Side-chain replacements in a minibinder against a bacterial nucleotidyl transferase domain protein

The target is a bacterial polymerase nucleotidyl transferase domain-containing protein.

Target sequence: MHPAIAQHRAGITAICQRYRIQRLEVFGSAARADDFDPASSDADFLVEFAPGVQPGLDSLFGAKAALETLLGRGVDLVEPGAVRNPYVLASINRNREAVYAA

Starting minibinder: SRRRAREARALKRAFARLRPRLPSPRIRRAMGFFARVFDHLMRPYRDDGRKQDRLLRAVRRVIALVERDGRRLTARELEARMKAIMKAELAR

Backbone model:
Amino acid sequence: MHPAIAQHRAGITAICQRYRIQRLEVFGSAARADDFDPASSDADFLVEFAPGVQPGLDSLFGAKAALETLLGRGVDLVEPGAVRNPYVLASINRNREAVYAA
Amino acid sequence: SRRRAREARALKRAFARLRPRLPSPRIRRAMGFFARVFDHLMRPYRDDGRKQDRLLRAVRRVIALVERDGRRLTARELEARMKAIMKAELAR
């Protein structure tokens, strides 16, 4: 995990608790760290909400916006069940790392 | 309903055809995020045809917005407008 993400663990924890996220994982370049550009790269996350939570419009857009403010970069949130392409899923699974787990 | 299912598929195809025509990778990612939010919201409303019609109307309005303004907006502006459209339709 790139230090530009890892240095914000406390803020990420607070956001995850606020939005009732049970697991947040970086994937792609932020997980690999070797091809992540700290000046310009977006940060990609797999998000799992706590059991019984049905995230709505405000929580999905709100969690994304809060992470963007904290990290100073673009953020994408992807629920694991939303990834249907098996080649994309395999690529994600090769380079994913938890930043928060409840 | 079969009508809503046909409309949803047609709108998803139109949205998918529009997305790669936008020049900005960040705009294309914002559109992808919106599509996932739409799919997520449709699940709790699977038995509520009125809410489904509102969500489908929101997608039609977002497609129109992107066709009209997608080359001129930042990703942040587009996301704010997509959220506002969805929120307004759900409040009706």

All structures and changes in binding described here come from computation, and none was measured.

The first mutant, Val37→Leu in the binder's second helix, was predicted to weaken binding. Valine had rested against the target's Leu60 and Phe61, whereas leucine kept Phe61 but traded Leu60 for Gly56 and Leu57. The binder's His40 and Leu41 also lost packing, and its Lys83 lost a salt bridge, suggesting that the longer side chain disturbed the surrounding fit.

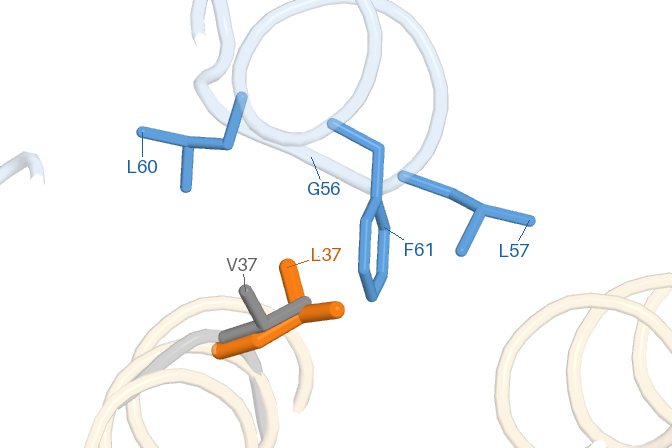
Val37→Leu beside target Gly56, Leu57, Leu60 and Phe61, with the old side chain in gray, the new one in orange and target residues in blue. In every panel, a dashed line is a polar contact in that particular model; some don't hold up in repeat predictions, and the text doesn't count them.

With Phe33→Ala, one turn earlier on that helix, the modelled interface deteriorated sharply. The aromatic ring had lain against the target's Leu60, Phe61 and Lys64, and without it the binder could not be placed reliably. A methyl group probably covers too little of this largely nonpolar patch.

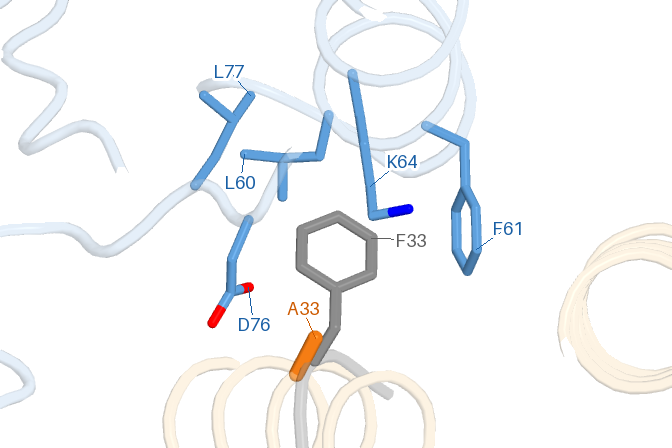
Phe33→Ala, overlaid on the baseline pose, with target Leu60, Phe61 and Lys64.

Pro44→Gln, farther along the second helix, was computed to be favorable. Proline had made no consistent contact, and glutamine only grazed the target's Gln54, Pro55 and Gly56. The benefit may instead have come from the helix itself, since glutamine has the backbone NH that proline lacks. This mutant became the baseline.

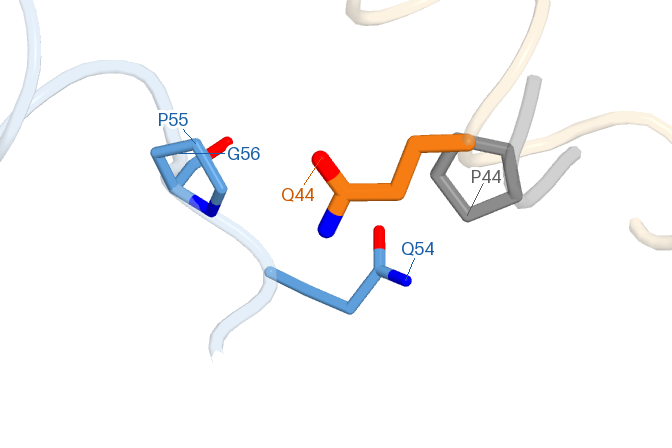
Pro44→Gln near target Gln54, Pro55 and Gly56.

The replacement Arg36→Ser, in the middle of the same helix, was predicted to diminish binding greatly. Arginine had formed a salt bridge with the target's Asp76 and a hydrogen bond to the backbone of Leu77, both on a strand. Serine, short and uncharged, was left with only a glancing contact with Leu77.

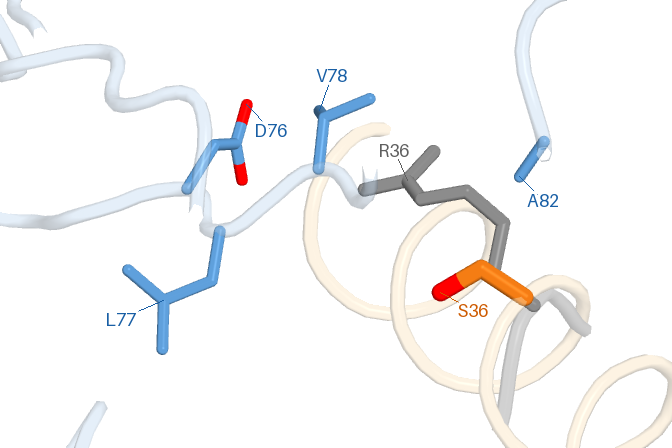
Arg36→Ser with target Asp76, Leu77, Val78 and Ala82.

Arg29→His, earlier in the second helix, was computed to be unfavorable. Arginine had paired with the target's Asp42 and Asp44. Histidine instead hydrogen-bonded to the backbone of target Val75 and leaned on Asp76, while binder Gln44 gained packing against target Gln54. These contacts apparently did not make up for placing a mostly neutral ring where a positive charge had met an acidic patch.

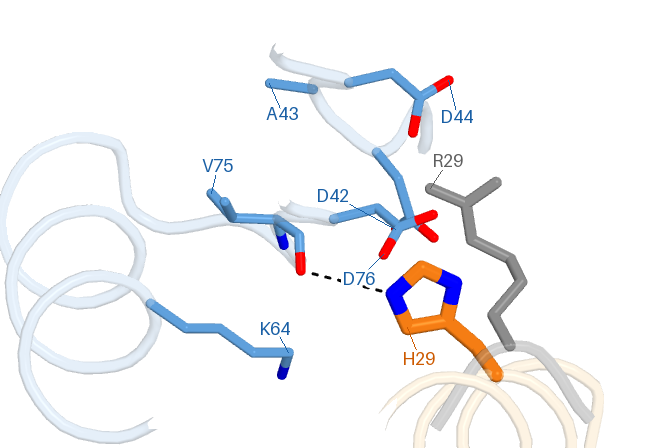
Arg29→His among target Asp42, Asp44, Val75 and Asp76.

Next came Arg36→Thr, which was predicted to weaken binding substantially. Threonine gave up the salt bridge to target Asp76 and the hydrogen bond to Leu77, which it merely brushed. Elsewhere, binder Arg43 gained a salt bridge with the target's Glu79, and binder His40 and Gln44 gained packing, but these additions seem to have been worth much less than what Arg36 had supplied.

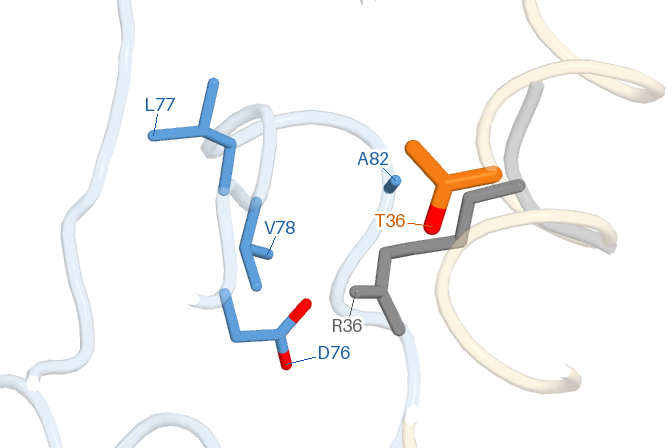
Arg36→Thr with target Asp76, Leu77, Val78 and Ala82.

When Arg29→Tyr was introduced, the modelled interface deteriorated markedly. Tyrosine lay against the target's Asp42 and Asp76 but could not reproduce arginine's salt bridges to Asp42 and Asp44. Binder Arg26 lost its own bridge to Asp42 as well, which may explain why this bulkier neutral ring cost more than histidine had.

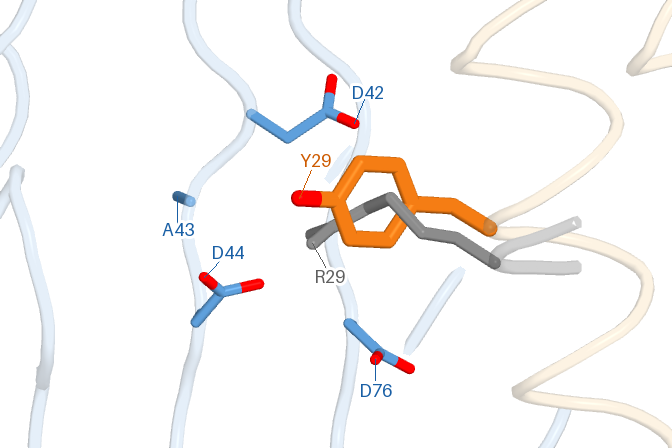
Arg29→Tyr beside target Asp42, Ala43, Asp44 and Asp76.

Met86→Trp, in the binder's fourth helix, was computed to be highly unfavorable. Methionine had nestled against the target's Leu57, whereas the mutant yielded no dependable arrangement of the complex. Both side chains are hydrophobic, so the likely problem was shape: a large, rigid indole may not fit where a slender, flexible chain did.

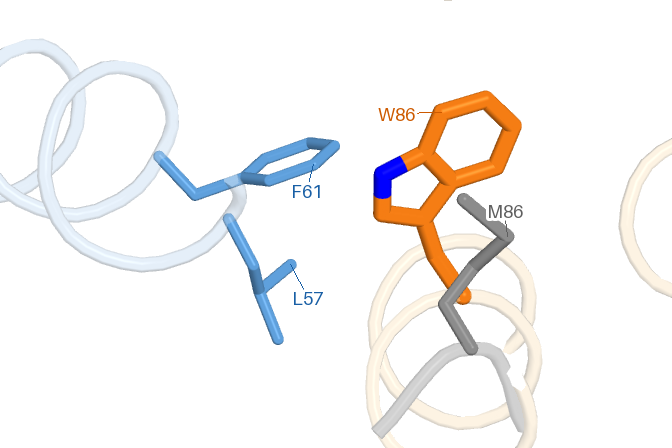
Met86→Trp next to target Leu57 and Phe61.

On the same helix, Lys83→Ile was predicted to diminish binding. Isoleucine touched the target's Phe61 as lysine had, while binder Gln44 gained contact with target Gln54 and binder His40 lost contact with target Leu60. These shifts do not clearly explain the result, though lysine's reach and positive charge may suit a position near the target's Asp58.

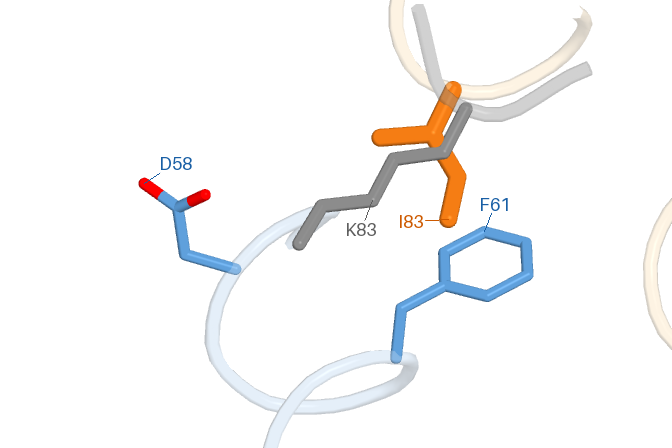
Lys83→Ile with target Asp58 and Phe61.

Glu79→Leu, also in the binder's fourth helix, left predicted binding essentially unchanged. The glutamate had formed a salt bridge with target Lys64 but also sat near the negative charge of target Glu68. Leucine simply packed against Lys64, so the lost attraction was plausibly offset by nonpolar contact and relief from repulsion. The baseline kept its glutamate.

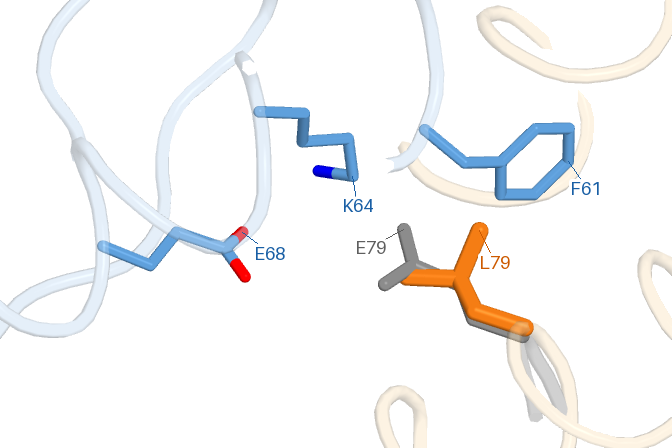
Binder Glu79→Leu near target Phe61, Lys64 and Glu68.

Back on the second helix, His40→Tyr was computed to be roughly neutral. Tyrosine preserved histidine's hydrogen bond to the backbone of target Pro55 and its packing against Pro55 and Leu60, but lost the hydrogen bond to the target's Glu79. A ring able to donate a hydrogen bond seemed sufficient here, and histidine stayed.

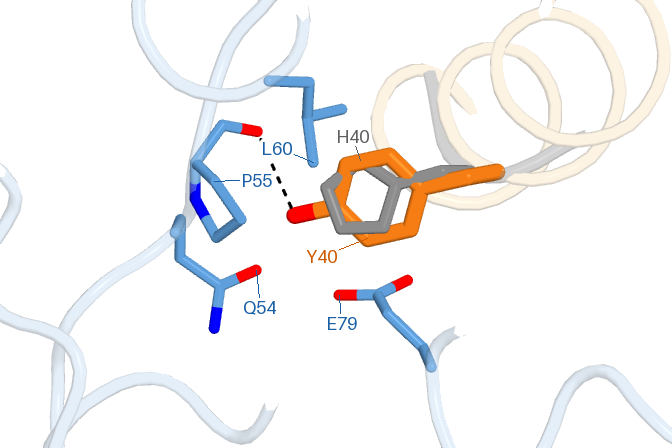
His40→Tyr with target Gln54, Pro55, Leu60 and Glu79.

Leu22→Met, in the loop preceding the second helix, was predicted to strengthen binding. Neither residue made lasting contact with the target, so the contacts offer no explanation, although an indirect effect on the binder's own packing is possible. Met22 joined Gln44 in the baseline.

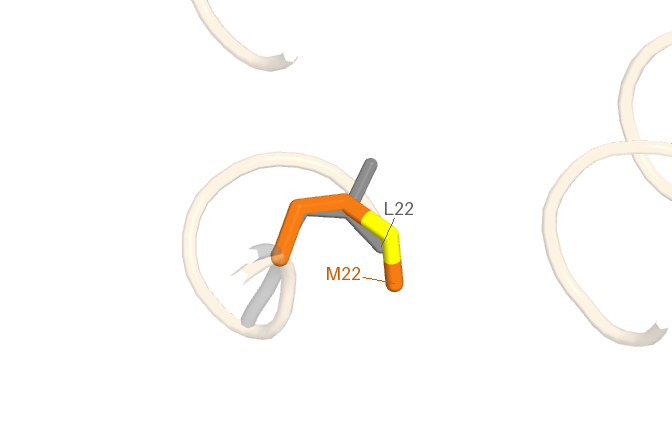
Leu22→Met, with no target residue near enough to be drawn.

The mutant Phe33→Lys was predicted to weaken binding severely. In place of the ring's packing against target Leu60, Phe61 and Lys64, there was no trustworthy binding geometry at all. Lysine is long, but it lacks a flat aromatic face and would bring a positive charge to nonpolar residues and another lysine. Length alone was apparently no substitute for the ring.

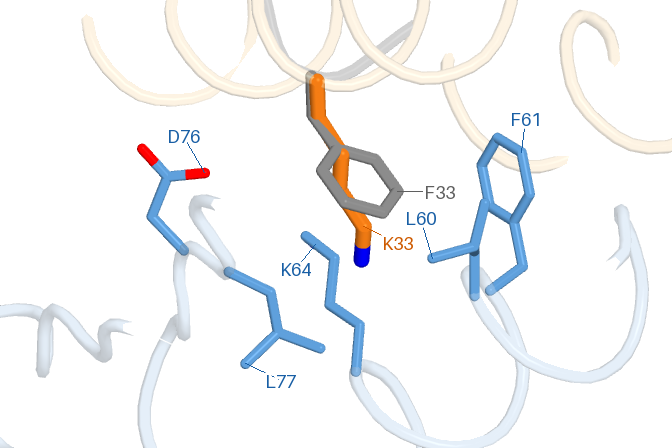
Phe33→Lys, overlaid on the baseline pose, with target Leu60, Phe61 and Lys64.

With Lys87→Arg in the fourth helix, the modelled interface neither improved nor deteriorated appreciably. Arginine retained the salt bridge to target Asp58 but lost lysine's packing against Leu57, and binder Glu79 stopped packing against target Lys64. Conserving the charge may have been enough at this position. The replacement was not carried forward.

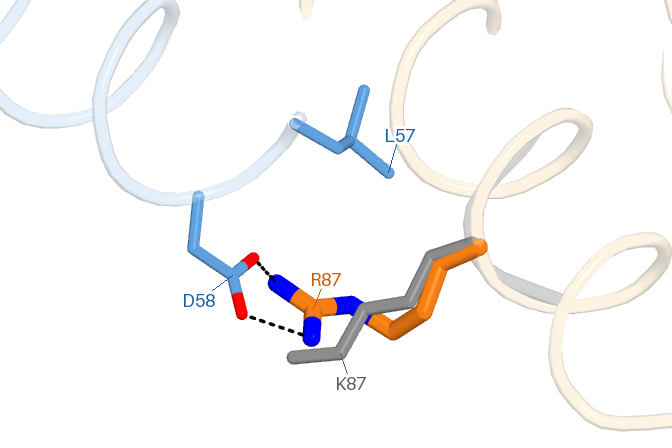
Lys87→Arg beside target Leu57 and Asp58.

Arg36→Leu was computed to be strongly unfavorable. Leucine found a nonpolar partner in the target's Val78, at the price of the Asp76 salt bridge and the Leu77 hydrogen bond. Binder Arg29 picked up target Asp76 and binder Arg43 paired with target Glu79, while the binder's own Glu79 lost packing against target Lys64. Together with serine and threonine, this suggested that position 36 needs arginine's combination of reach, charge and hydrogen bonding.

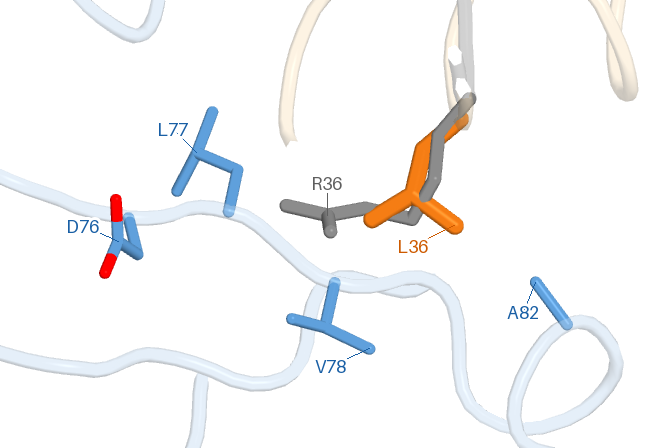
Arg36→Leu with target Asp76, Leu77, Val78 and Ala82.

For Lys83→Gly, binding was predicted to diminish steeply. In this baseline, lysine had stretched across the target's Leu57 and Phe61. Glycine kept no stable contact, and binder Lys87 lost its salt bridge to target Asp58. Isoleucine had at least preserved contact with Phe61, so the greater cost here probably reflected missing packing, perhaps compounded by glycine's tendency to loosen helices.

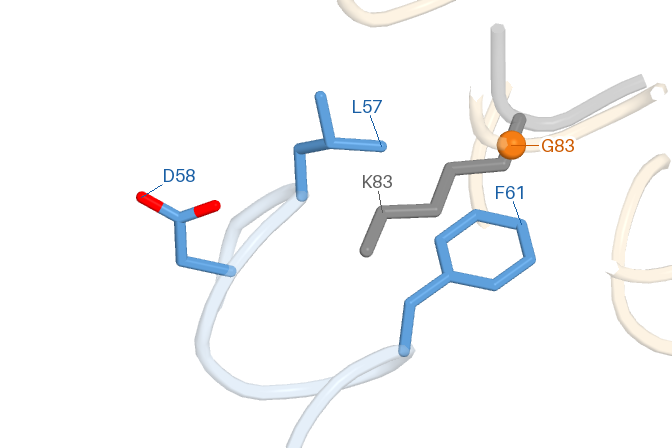
Lys83→Gly with target Leu57, Asp58 and Phe61.

Phe33→Gly made the modelled interface deteriorate drastically. With no side chain to cover the target's Leu60, Phe61 and Lys64, the binder again had no well-defined position on the target. Glycine may also have weakened the helix, but helix-friendly alanine had fared similarly, pointing to the missing ring as the common cause.

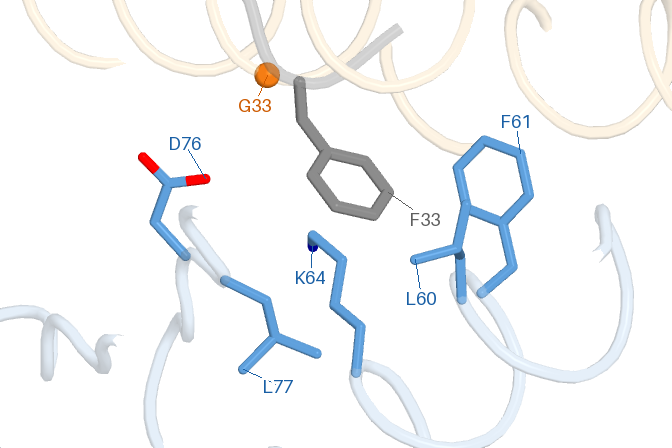
Phe33→Gly among target Leu60, Phe61, Lys64, Asp76 and Leu77.

Near the start of the second helix, Pro25→Arg was predicted to boost binding. Proline had not engaged the target consistently, whereas arginine formed a salt bridge with Asp42 on a target loop. The added positive charge probably suited the acidic patch already contacted by binder Arg29. Arg25 was taken into the baseline.

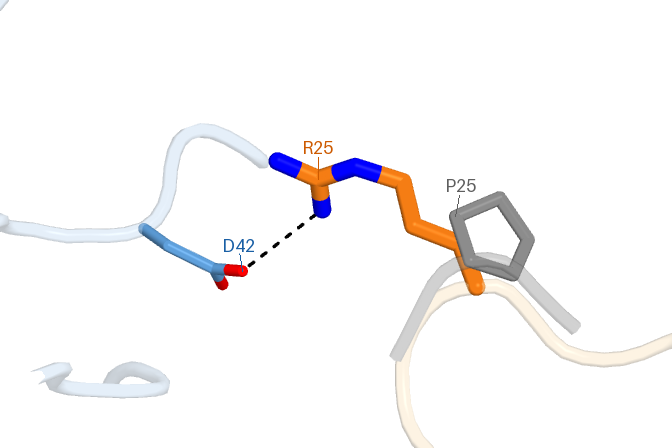
Pro25→Arg beside target Asp42.

Asp47→Gly, in the loop after the second helix, made little difference to computed binding. Neither aspartate nor glycine held a contact with the target, which is consistent with a position outside the interface. The baseline retained Asp47.

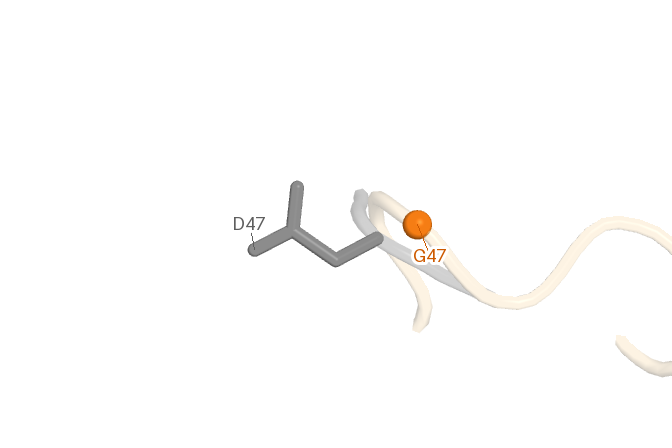
Asp47→Gly, with no target residue near enough to be drawn.

The best design overall carried Leu22→Met/Pro25→Arg/Pro44→Gln. Together, these replacements were predicted to strengthen binding greatly over the starting minibinder, and the interface was modelled with confidence.

Final sequence: SRRRAREARALKRAFARLRPRMPSRRIRRAMGFFARVFDHLMRQYRDDGRKQDRLLRAVRRVIALVERDGRRLTARELEARMKAIMKAELAR

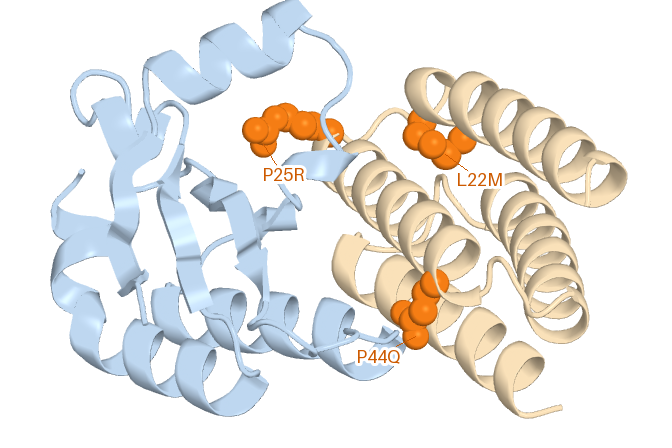
The whole final complex, with the target in pale blue, the binder in pale orange and the side chains of Met22, Arg25 and Gln44 as orange spheres.

Against this target, the predictions favor a binder that closely covers the nonpolar surface of target Leu57, Leu60 and Phe61. On the binder's second helix, that means a large hydrophobic ring at 33, a compact valine at 37, and a hydrogen-bonding ring at 40, where histidine and tyrosine both reached the backbone of target Pro55. On the fourth helix, it means a flexible methionine at 86 and a lysine at 83, whose chain can pack while its charged tip meets target Asp58. Either lysine or arginine served at binder position 87, and either glutamate or leucine at 79.

Around that patch, the predictions favor long, positive side chains facing the target's aspartates: binder Arg36 for Asp76, Arg29 for Asp42 and Asp44, and Arg25 for Asp42. They also prefer binder Met22 and Gln44, for reasons the contacts leave uncertain. The changes to avoid in the binder are removing the ring at 33, neutralizing 29 or 36, shortening 83, and adding bulk at 37 or 86, even when such a replacement creates new contacts elsewhere.